# Shaping a minibinder for the strawberry allergen Fra a 1-E

The target is the major strawberry allergen Fra a 1-E, from Fragaria ananassa.

Target sequence: MGVYTYENEFTSDIPAPKLFKAFVLDADNLIPKIAPQAVKCAEILEGDGGPGTIKKITFGEGSHYGYVKHKIHSIDKVNHTYSYSLIEGDALSENIEKIDYETKLVSAPHGGTIIKTTSKYHTKGDVEIKEEHVKAGKEKAAHLFKLIEGYLKDHPSEYN

Starting binder sequence: SSEDSEELRDAIIIMLFILAQIAQELEMIMAFMPENASPEERQKLEGEIEFWDELEEELEELLEELNSQ

The two are predicted to dock like this:
Amino acid sequence: MGVYTYENEFTSDIPAPKLFKAFVLDADNLIPKIAPQAVKCAEILEGDGGPGTIKKITFGEGSHYGYVKHKIHSIDKVNHTYSYSLIEGDALSENIEKIDYETKLVSAPHGGTIIKTTSKYHTKGDVEIKEEHVKAGKEKAAHLFKLIEGYLKDHPSEYN
Amino acid sequence: SSEDSEELRDAIIIMLFILAQIAQELEMIMAFMPENASPEERQKLEGEIEFWDELEEELEELLEELNSQ
């Protein structure tokens, strides 16, 4: 049984309150609108949207997965932190018991945001990790974040 | 209209941040997959990875189209 921790840090010119609203409060509605082939809907099974809430996310017809369930641990609208766990669903293979996620948004001095994420994979037993996939995952995330960062530098947004 | 374009741009960028986490998550699920996992389970995850990679490419193209306008 083990816990494997991964961290990422990235930047955006979108202000932290707006990013927090989008990532934490509005994502359940945003994703099905933009990409219904990926996510069909999200629904609250238990709770009011705050700590202790269990949400079920149903994937769209393009996905090979059916659903996942998230359990919310904390939402801090003042300090822009968000913590939840993936506790059930097709993404939890035979070796993974749960995945914990934490996000913290820090306002940057010039109006943008520093995005800090942590993920913790809790395994059901001793697992031999395929390092090629760990590397691939890190490279995919880094590539996309660099692409976004480059785009934002070339096309600064206007915020009032 | 420029506010509408900015909101769409922001929405796509937010989606790309979310997809970065999903892409890493799926590769990590593969990294933890046991050697004796069924071929069907492995193929299902490989197909899922491919689907999300293709979605990412589509969103990148859409973002570039907004830039060209």
């Amino acid at each position: 049984m083990g816990v494997y921790t991964y961290e990422n840090e990235f930047t955006s010119d979108i202000p932290a309150p707006k990013l927090f609203k989008a990532f934490v409060l509005d994502a359940d509605n945003l994703i099905p609108k933009i990409a219904p082939q990926a996510v069909k809907c999200a629904e609250i099974l238990e709770g009011d949207g705050g700590p202790g809430t269990i949400k079920k996310i149903t994937f769209g017809e393009g996905s090979h997965y059916g659903y996942v369930k998230h359990k919310i641990h904390s939402i801090d609208k003042v300090n822009h932190t968000y913590s939840y766990s993936l506790i059930e669903g097709d993404a939890l293979s035979e070796n993974i018991e749960k995945i914990d996620y934490e996000t913290k948004l820090v306002s940057a001095p010039h109006g943008g945001t520093i995005i800090k994420t942590t993920s913790k994979y809790h395994t059901k037993g001793d697992v031999e990790i395929k390092e090629e996939h760990v590397k691939a995952g890190k490279e995919k995330a880094a590539h996309l974040f660099k692409l976004i960062e480059g785009y934002l530098k070339d096309h600064p947004s206007e915020y009032n | 209209s420029s506010e509408d374009s900015e909101e769409l741009r922001d929405a796509i960028i937010i989606m790309l941040f979310i997809l970065a986490q999903i892409a890493q998550e799926l590769e990590m699920i593969m990294a933890f997959m046991p050697e004796n996992a069924s071929p069907e389970e492995r193929q299902k995850l490989e197909g899922e990875i491919e689907f999300w990679d293709e979605l990412e490419e589509e969103l990148e193209e859409l973002l570039e189209e907004l830039n060209s306008q």

All structures and outcomes here are computed predictions, untested by experiment.

## The binder's first helix

Candidate 1. What does A20F/E27D/M33W/L63M do to the starting binder? Its A20 touches target L144 and F145, E27 bonds with target H133 and K140, the M33 backbone bonds to target K130, and L63 meets target Y151.

Prediction: A loss, so the start remains the working design. D27 keeps only a contact with target G137, probably being too short for its former polar partners. The bulky F20 reaches target F10 and may also contribute to the loss.

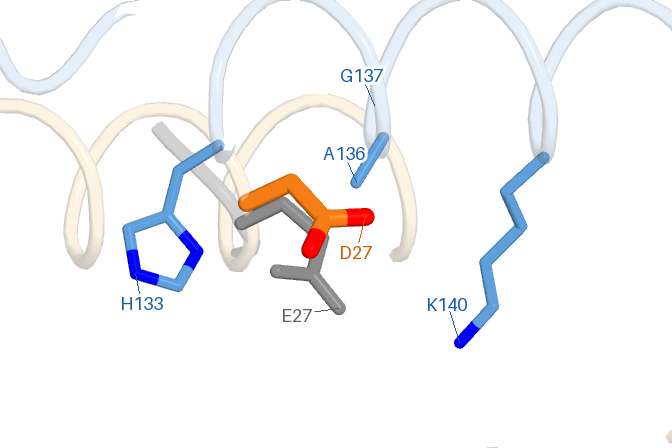
E27D, with the old side chain gray, the new one orange, and target H133, A136, G137 and K140 blue. Here and below, any dashes link polar atoms that lie close in one sampled model; some don't hold up in repeat predictions, and the text doesn't count them.

Candidate 2. Binder D10 bonds with target K18 and Y159, while F17 sits among target F10, F23, I115, F145 and I148. How does D10E/F17L fare?

Prediction: Little changes, and the pair is not kept. E10 preserves the salt bridge to target K18. L17 loses target S12 and F23, but apparently retains enough nonpolar contact.

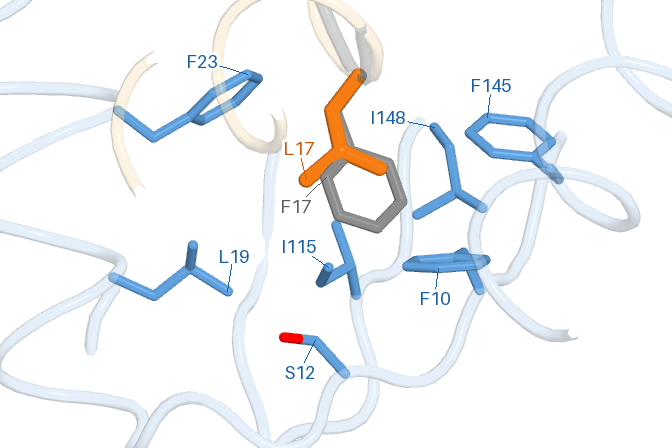
F17L among target F10, F23, I115, F145 and I148.

Candidate 3. What follows from I13L/E25Q? Binder I13 rests on target Y151 and L152, and E25 touches target I99 and hydrogen-bonds to target Y101.

Prediction: The pair is expected to enhance affinity and enters the working design. L13 keeps target Y151, while Q25 bonds to target Y84 and lies against Y101. A neutral amide may suit these largely nonpolar surroundings better than a charge, though neither mutation is tested alone.

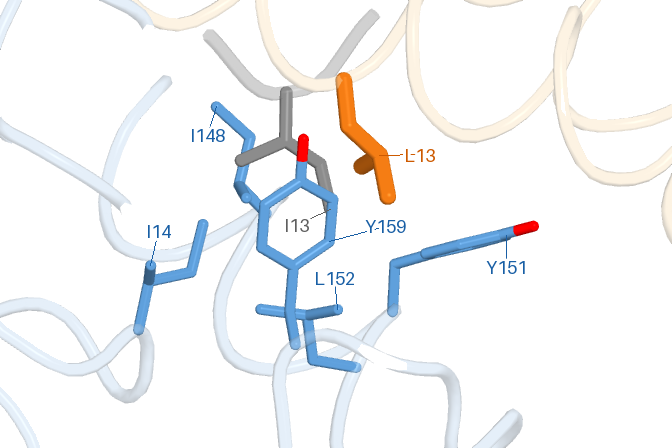
I13L beside target I148, Y151, L152 and Y159.

Candidate 4. Binder D10 lies near the like-charged target E158, E27 bonds with target H133 and K140, I29 touches target A91 and I99, and K44 pairs with target D90. What does D10R/E27Y/I29M/K44R bring?

Prediction: A gain, and all four mutations carry forward. R10 touches target A22 and Y159 and makes a backbone hydrogen bond with target E158. Y27 lies across target A136, G137 and K140, M29 reaches target Y65, and R44 bonds to the backbone of target H64. Relief of charge repulsion at position 10 is one plausible cause.

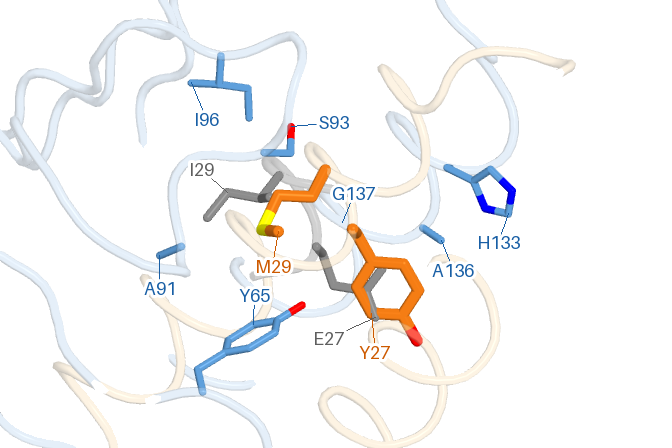
E27Y and I29M with target Y65, A91, H133, A136 and G137.

Candidate 5. How does the interface respond to A31G/E56D? Binder A31 touches target H133, and E56 pairs with target K140 while resting on target L144.

Prediction: These mutations are expected to reduce affinity and are dropped. The salt bridge survives, but the shorter side chains lose target H133 and L144. Glycine may also loosen the end of the helix.

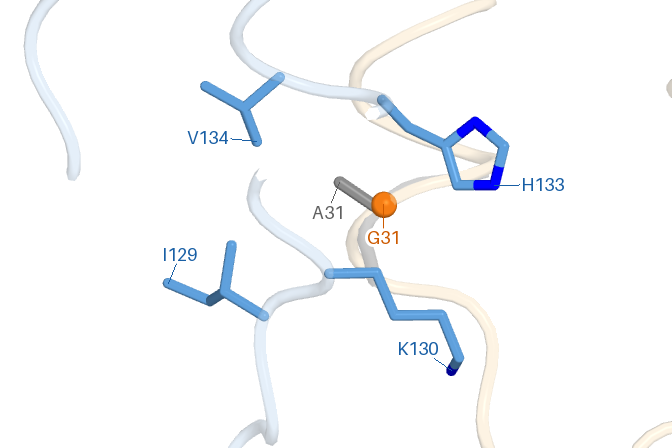
A31G beside target I129, K130, H133 and V134.

## Around the target's 62–65 loop

Candidate 6. Binder Q21 touches target Y101, E48 bonds to target S63 and H64, F51 covers target Q37, A38, G62 and S63, and E58 grazes target Q37. What comes of Q21F/E48D/F51M/E58D?

Prediction: A loss, leaving the working design unchanged. F21 trades its partner for target F23, I115, T117 and F145. D48 and M51 keep most contacts, and D58 has no lasting one. The new ring may crowd its site, but the cause is not isolated.

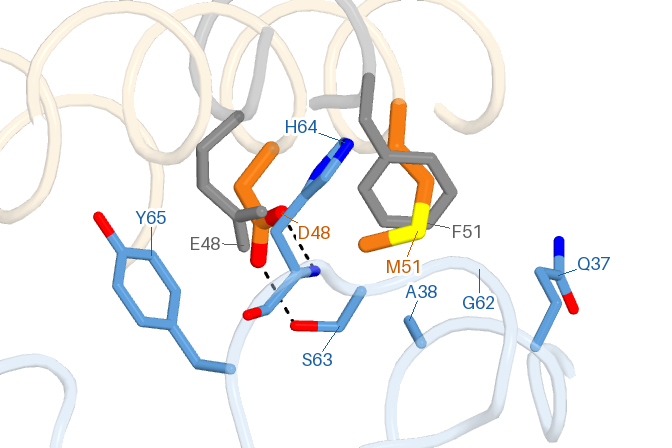
E48D and F51M against target Q37, A38 and G62 through Y65.

Candidate 7. What about A11W/F51Q? Binder A11 meets target I34, and F51 spans the target loops holding A38 and G62.

Prediction: Expected affinity falls, and neither mutation stays. W11 adds target L30. Q51 bonds to the backbone of target G62 and S63 but leaves Q37 and A38, suggesting that hydrogen bonds may not replace a ring's broad coverage.

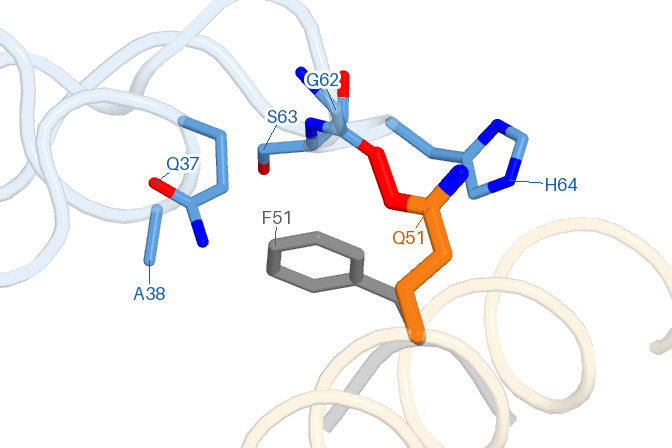
F51Q near target Q37, A38, G62, S63 and H64.

## The target's sheet and long helix

Candidate 8. Binder R9 pairs with target E158, Q25 now bonds to target Y101, E41 lies near target E94, and L45 brushes target Y65. How does R9E/Q25I/E41N/L45W compare?

Prediction: A large loss, so the set is discarded. E9 gives up the salt bridge and turns to target Y151, while I25 touches target I99 and Y101 without the hydrogen bond. N41 and W45 make little contact, so the missing polar links are the likelier causes.

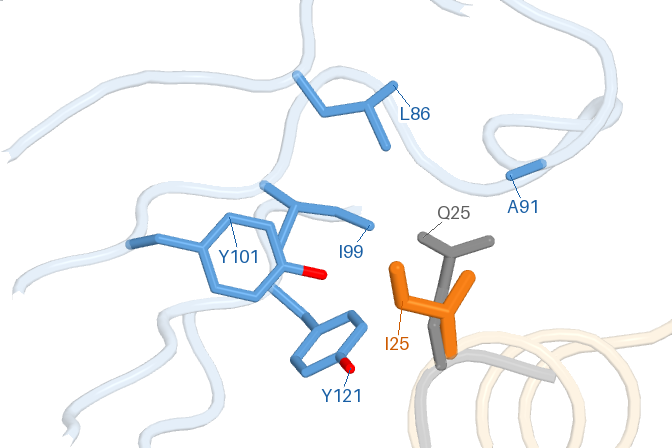
Q25I among target L86, A91, I99, Y101 and Y121.

Candidate 9. What is the effect of L16E/M30H, where binder L16 rests on target I148 and M30 on target H133?

Prediction: The pair is expected to reduce affinity and is set aside. H30 keeps the same partner. E16 lies against target L147 and I148, nonpolar neighbors that probably compensate poorly for stripping water from a charge.

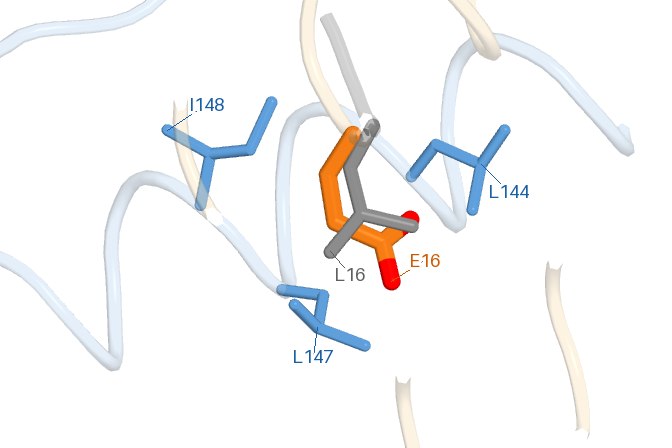
L16E facing target L144, L147 and I148.

Candidate 10. Binder Y27 covers target A136, G137 and K140, and E35 pairs with target K130 near target E128. Does Y27F/E35D make a difference?

Prediction: Essentially none, and the working design stands. Both replacements keep their contacts, so the tyrosine hydroxyl and the extra length of glutamate appear dispensable.

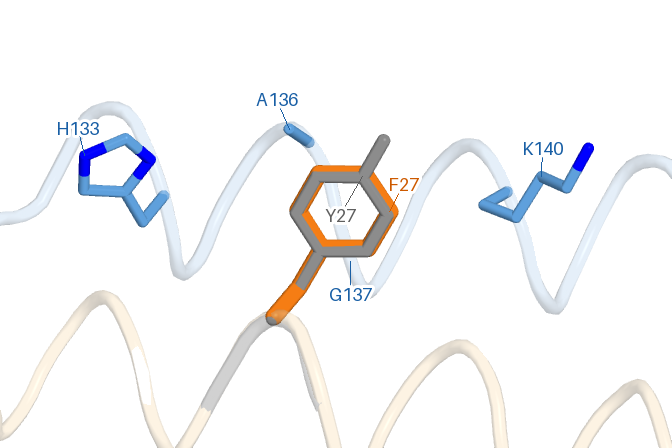
Y27F over target H133, A136, G137 and K140.

Candidate 11. What happens when Y27E/M29I restores two starting residues? Binder Y27 lies over target A136, G137 and K140, and M29 touches target Y65 and A91.

Prediction: Expected affinity holds about level, and the reversal is not adopted. E27 regains its bonds to target H133 and K140, while I29 keeps only target A91. By inference, the gain in candidate 4 owes more to D10R, K44R or both.

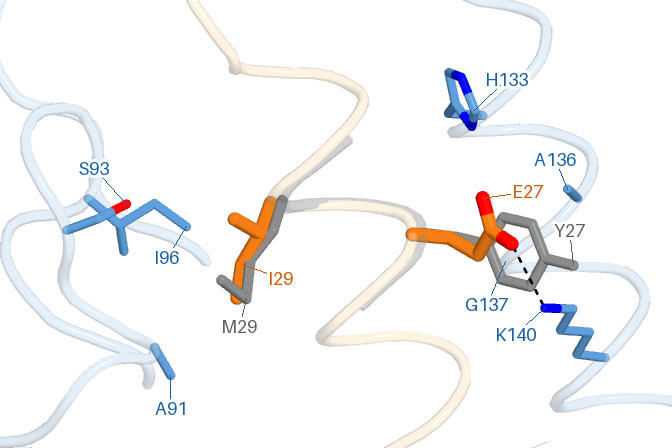
Y27E and M29I with target A91, H133, A136, G137 and K140.

## The binder's turn and flanking helices

Candidate 12. Binder A31 touches target H133 and shares a backbone hydrogen bond with target K130, which also pairs with binder E35. Where does A31L/E35N lead?

Prediction: To a large loss, and both mutations are dropped. L31 meets target I129, K130 and V134 but loses the backbone bond, and N35 exchanges the salt bridge for a hydrogen bond to target E128. Leucine may hold the two backbones apart where alanine lets them meet.

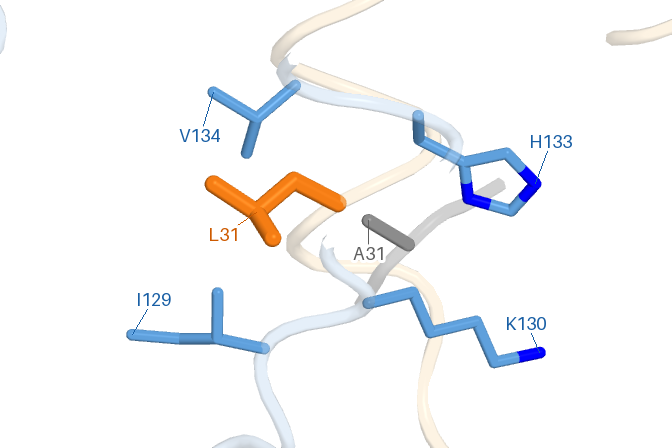
A31L next to target I129, K130, H133 and V134.

Candidate 13. How does F32N/P34Y turn out? Binder F32 sits among target Y4, I96, Y121, T123, V127 and I129, while P34 skims target E94 and N95.

Prediction: It is expected to reduce affinity sharply and is not kept. N32 touches only target N95, and Y34 hardly reaches target H133. Emptying the largely nonpolar pocket is the likely cause, although removing proline could also reshape the turn.

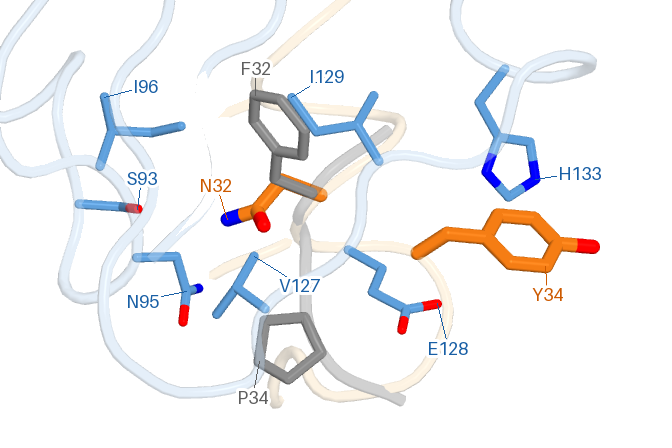
F32N and P34Y near target N95, I96, V127, I129 and H133.

Candidate 14. Binder M30 touches target H133, E35 pairs with target K130, and E64 and N67 bond to target Y151 and H155, respectively. What does M30L/E35D/E64A/N67D do?

Prediction: No appreciable change, so the working design stays. L30 and D35 keep their partners, A64 loses contact, and D67 sits near the like-charged target D154. The hydrogen bonds at the binder's tail seem to matter little.

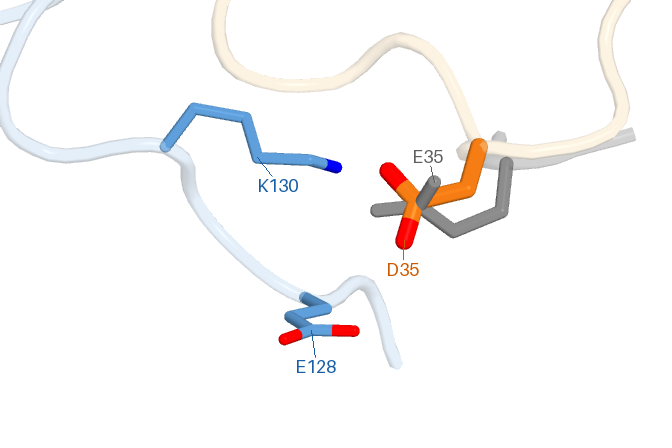
E35D beside target E128 and K130.

Candidate 15. What results from E7W/M28Y/M29Y/L45W? Binder E7 touches target L30, M28 fits among target Y6, Y121 and V134, M29 meets target Y65 and A91, and L45 grazes target Y65.

Prediction: A large loss, and none is retained. Y28 adds target G137 and Y29 adds target S93, while the tryptophans gain little. The contacts do not explain the drop, though four new aromatic side chains may strain the fit.

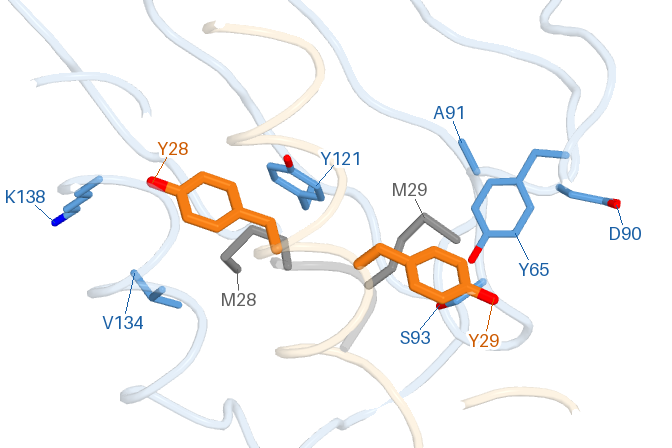
M28Y and M29Y among target Y65, A91, S93, Y121 and V134.

## The nonpolar core and its charged rim

Candidate 16. Binder F17 contacts target F10, F23, T117 and F145, and G47 is just within reach of target H64. How does F17M/G47N fare?

Prediction: Modelled affinity declines, and the pair is left behind. M17 keeps target F23 but swaps its other partners for target L19 and I148, while N47 settles on target H64. Losing target F10 and F145 may matter, since leucine keeps both in the neutral candidate 2.

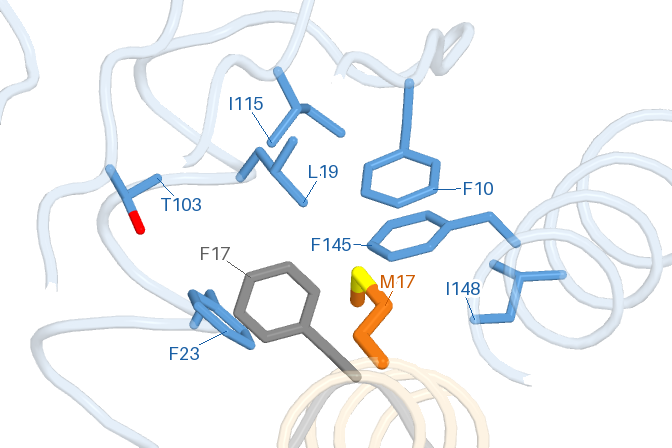
F17M among target F10, L19, F23, F145 and I148.

Candidate 17. What does E6R/L19M change? Binder E6 lies against target E158, and L19 only brushes target L144.

Prediction: A gain, making this the working design. Neither new side chain makes much contact, but binder R10 gains a salt bridge to target E158 and binder E7 gains one to target K33. The benefit may be indirect, perhaps through a better charge balance near the target's acidic tail.

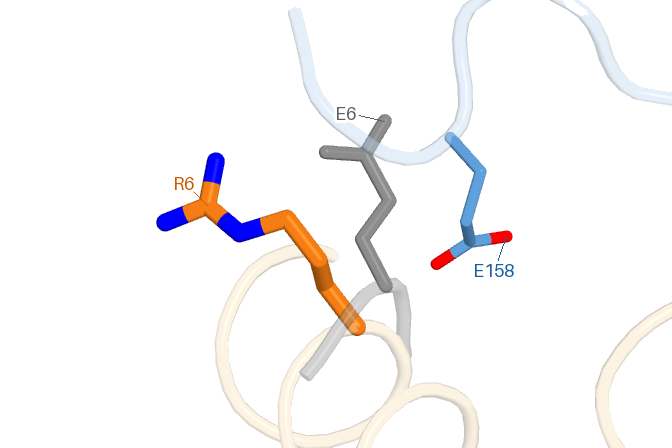
E6R near target E158.

Candidate 18. Binder A20 faces target A141, L144 and F145, and E48 bonds to target S63 and H64. What follows from A20I/E48D?

Prediction: The pair is expected to reduce affinity and is not adopted. Both positions keep their partners, so the contacts offer no clear explanation. A larger residue 20 and D48 each appear in an earlier loss, leaving crowding and shortened reach both plausible.

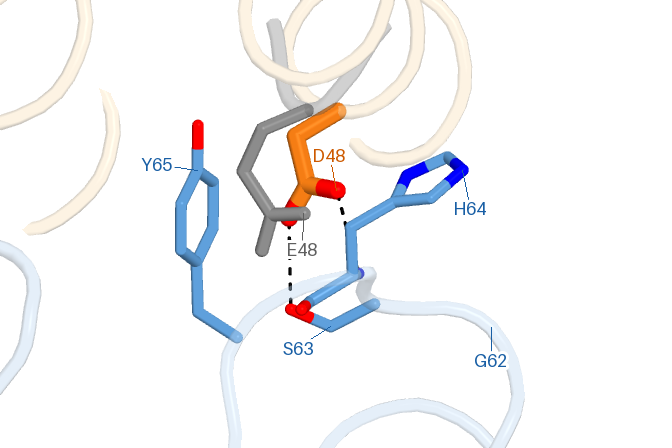
E48D alongside target G62, S63, H64 and Y65.

Candidate 19. How does L16V/F17Y/M19R/E56R compare? Binder L16 touches target I148, F17 sits among target F10, F23, T117, F145 and I148, M19 skims target L144, and E56 bonds with target K140 and H143.

Prediction: A large loss, so the working design is unchanged. V16 keeps its partner, but Y17 retains only target F23 and F145. R56 loses both polar links, and R19 brings positive charge near target K140. Repulsion and a hydroxyl in a nonpolar pocket could both contribute.

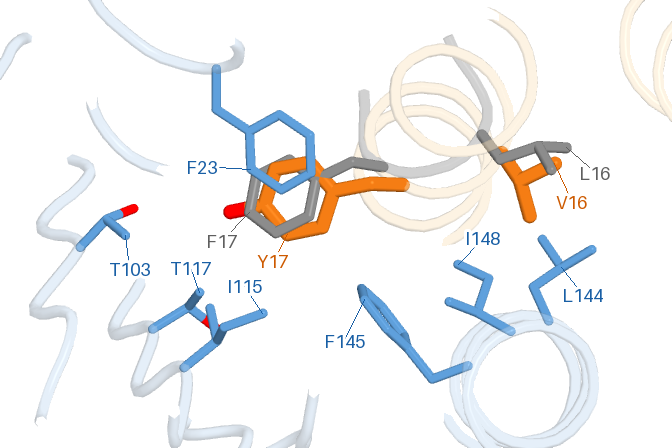
F17Y and L16V with target F23, T117, L144, F145 and I148.

## What the target wants from a binder

The best design is candidate 17, a large predicted gain over the start, with a confidently modelled interface. It carries E6R/D10R/I13L/L19M/E25Q/E27Y/I29M/K44R.

Final binder sequence: SSEDSRELRRAILIMLFIMAQIAQQLYMMMAFMPENASPEERQRLEGEIEFWDELEEELEELLEELNSQ

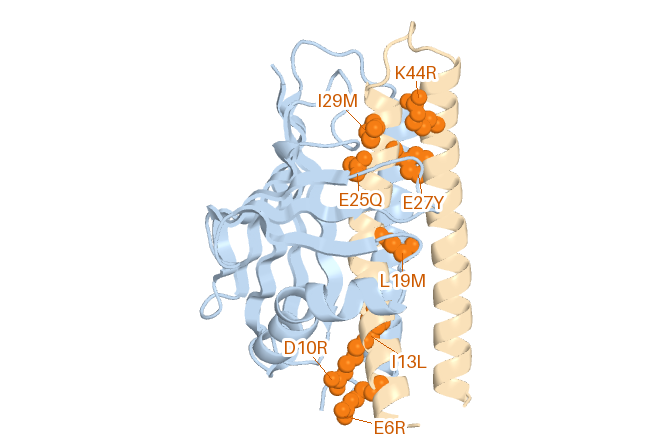
The final complex, with the target pale blue, the binder pale orange and side chains that differ from the start as orange spheres.

Because mutations come in groups, preferences at single positions are inferences. The predictions favor a nonpolar face on the binder's first helix: F32 in the pocket around target I96 and Y121, M28 by target V134, L16 on target I148, and phenylalanine or leucine at 17 against target F10 and F145. Alanine appears to suit the close approaches at binder positions 20 and 31. On the second helix, the predictions favor F51 and E48 against the target's 62–65 loop.

Among polar residues, they favor arginines at binder positions 6, 9 and 10 near target E158, neutral glutamines at 21 and 25 against the target's sheet, an acid at 35 near target K130, and glutamate at 56 beside target K140. Binder positions 27, 30, 64 and 67 look more tolerant, although aspartate at 27 accompanies a loss.

The changes to avoid, by these predictions, are a small polar residue at 32, charge at 16, tyrosine or methionine at 17, extra bulk at 20 or 31, several added rings around 28 and 29, and positive charge facing target K140.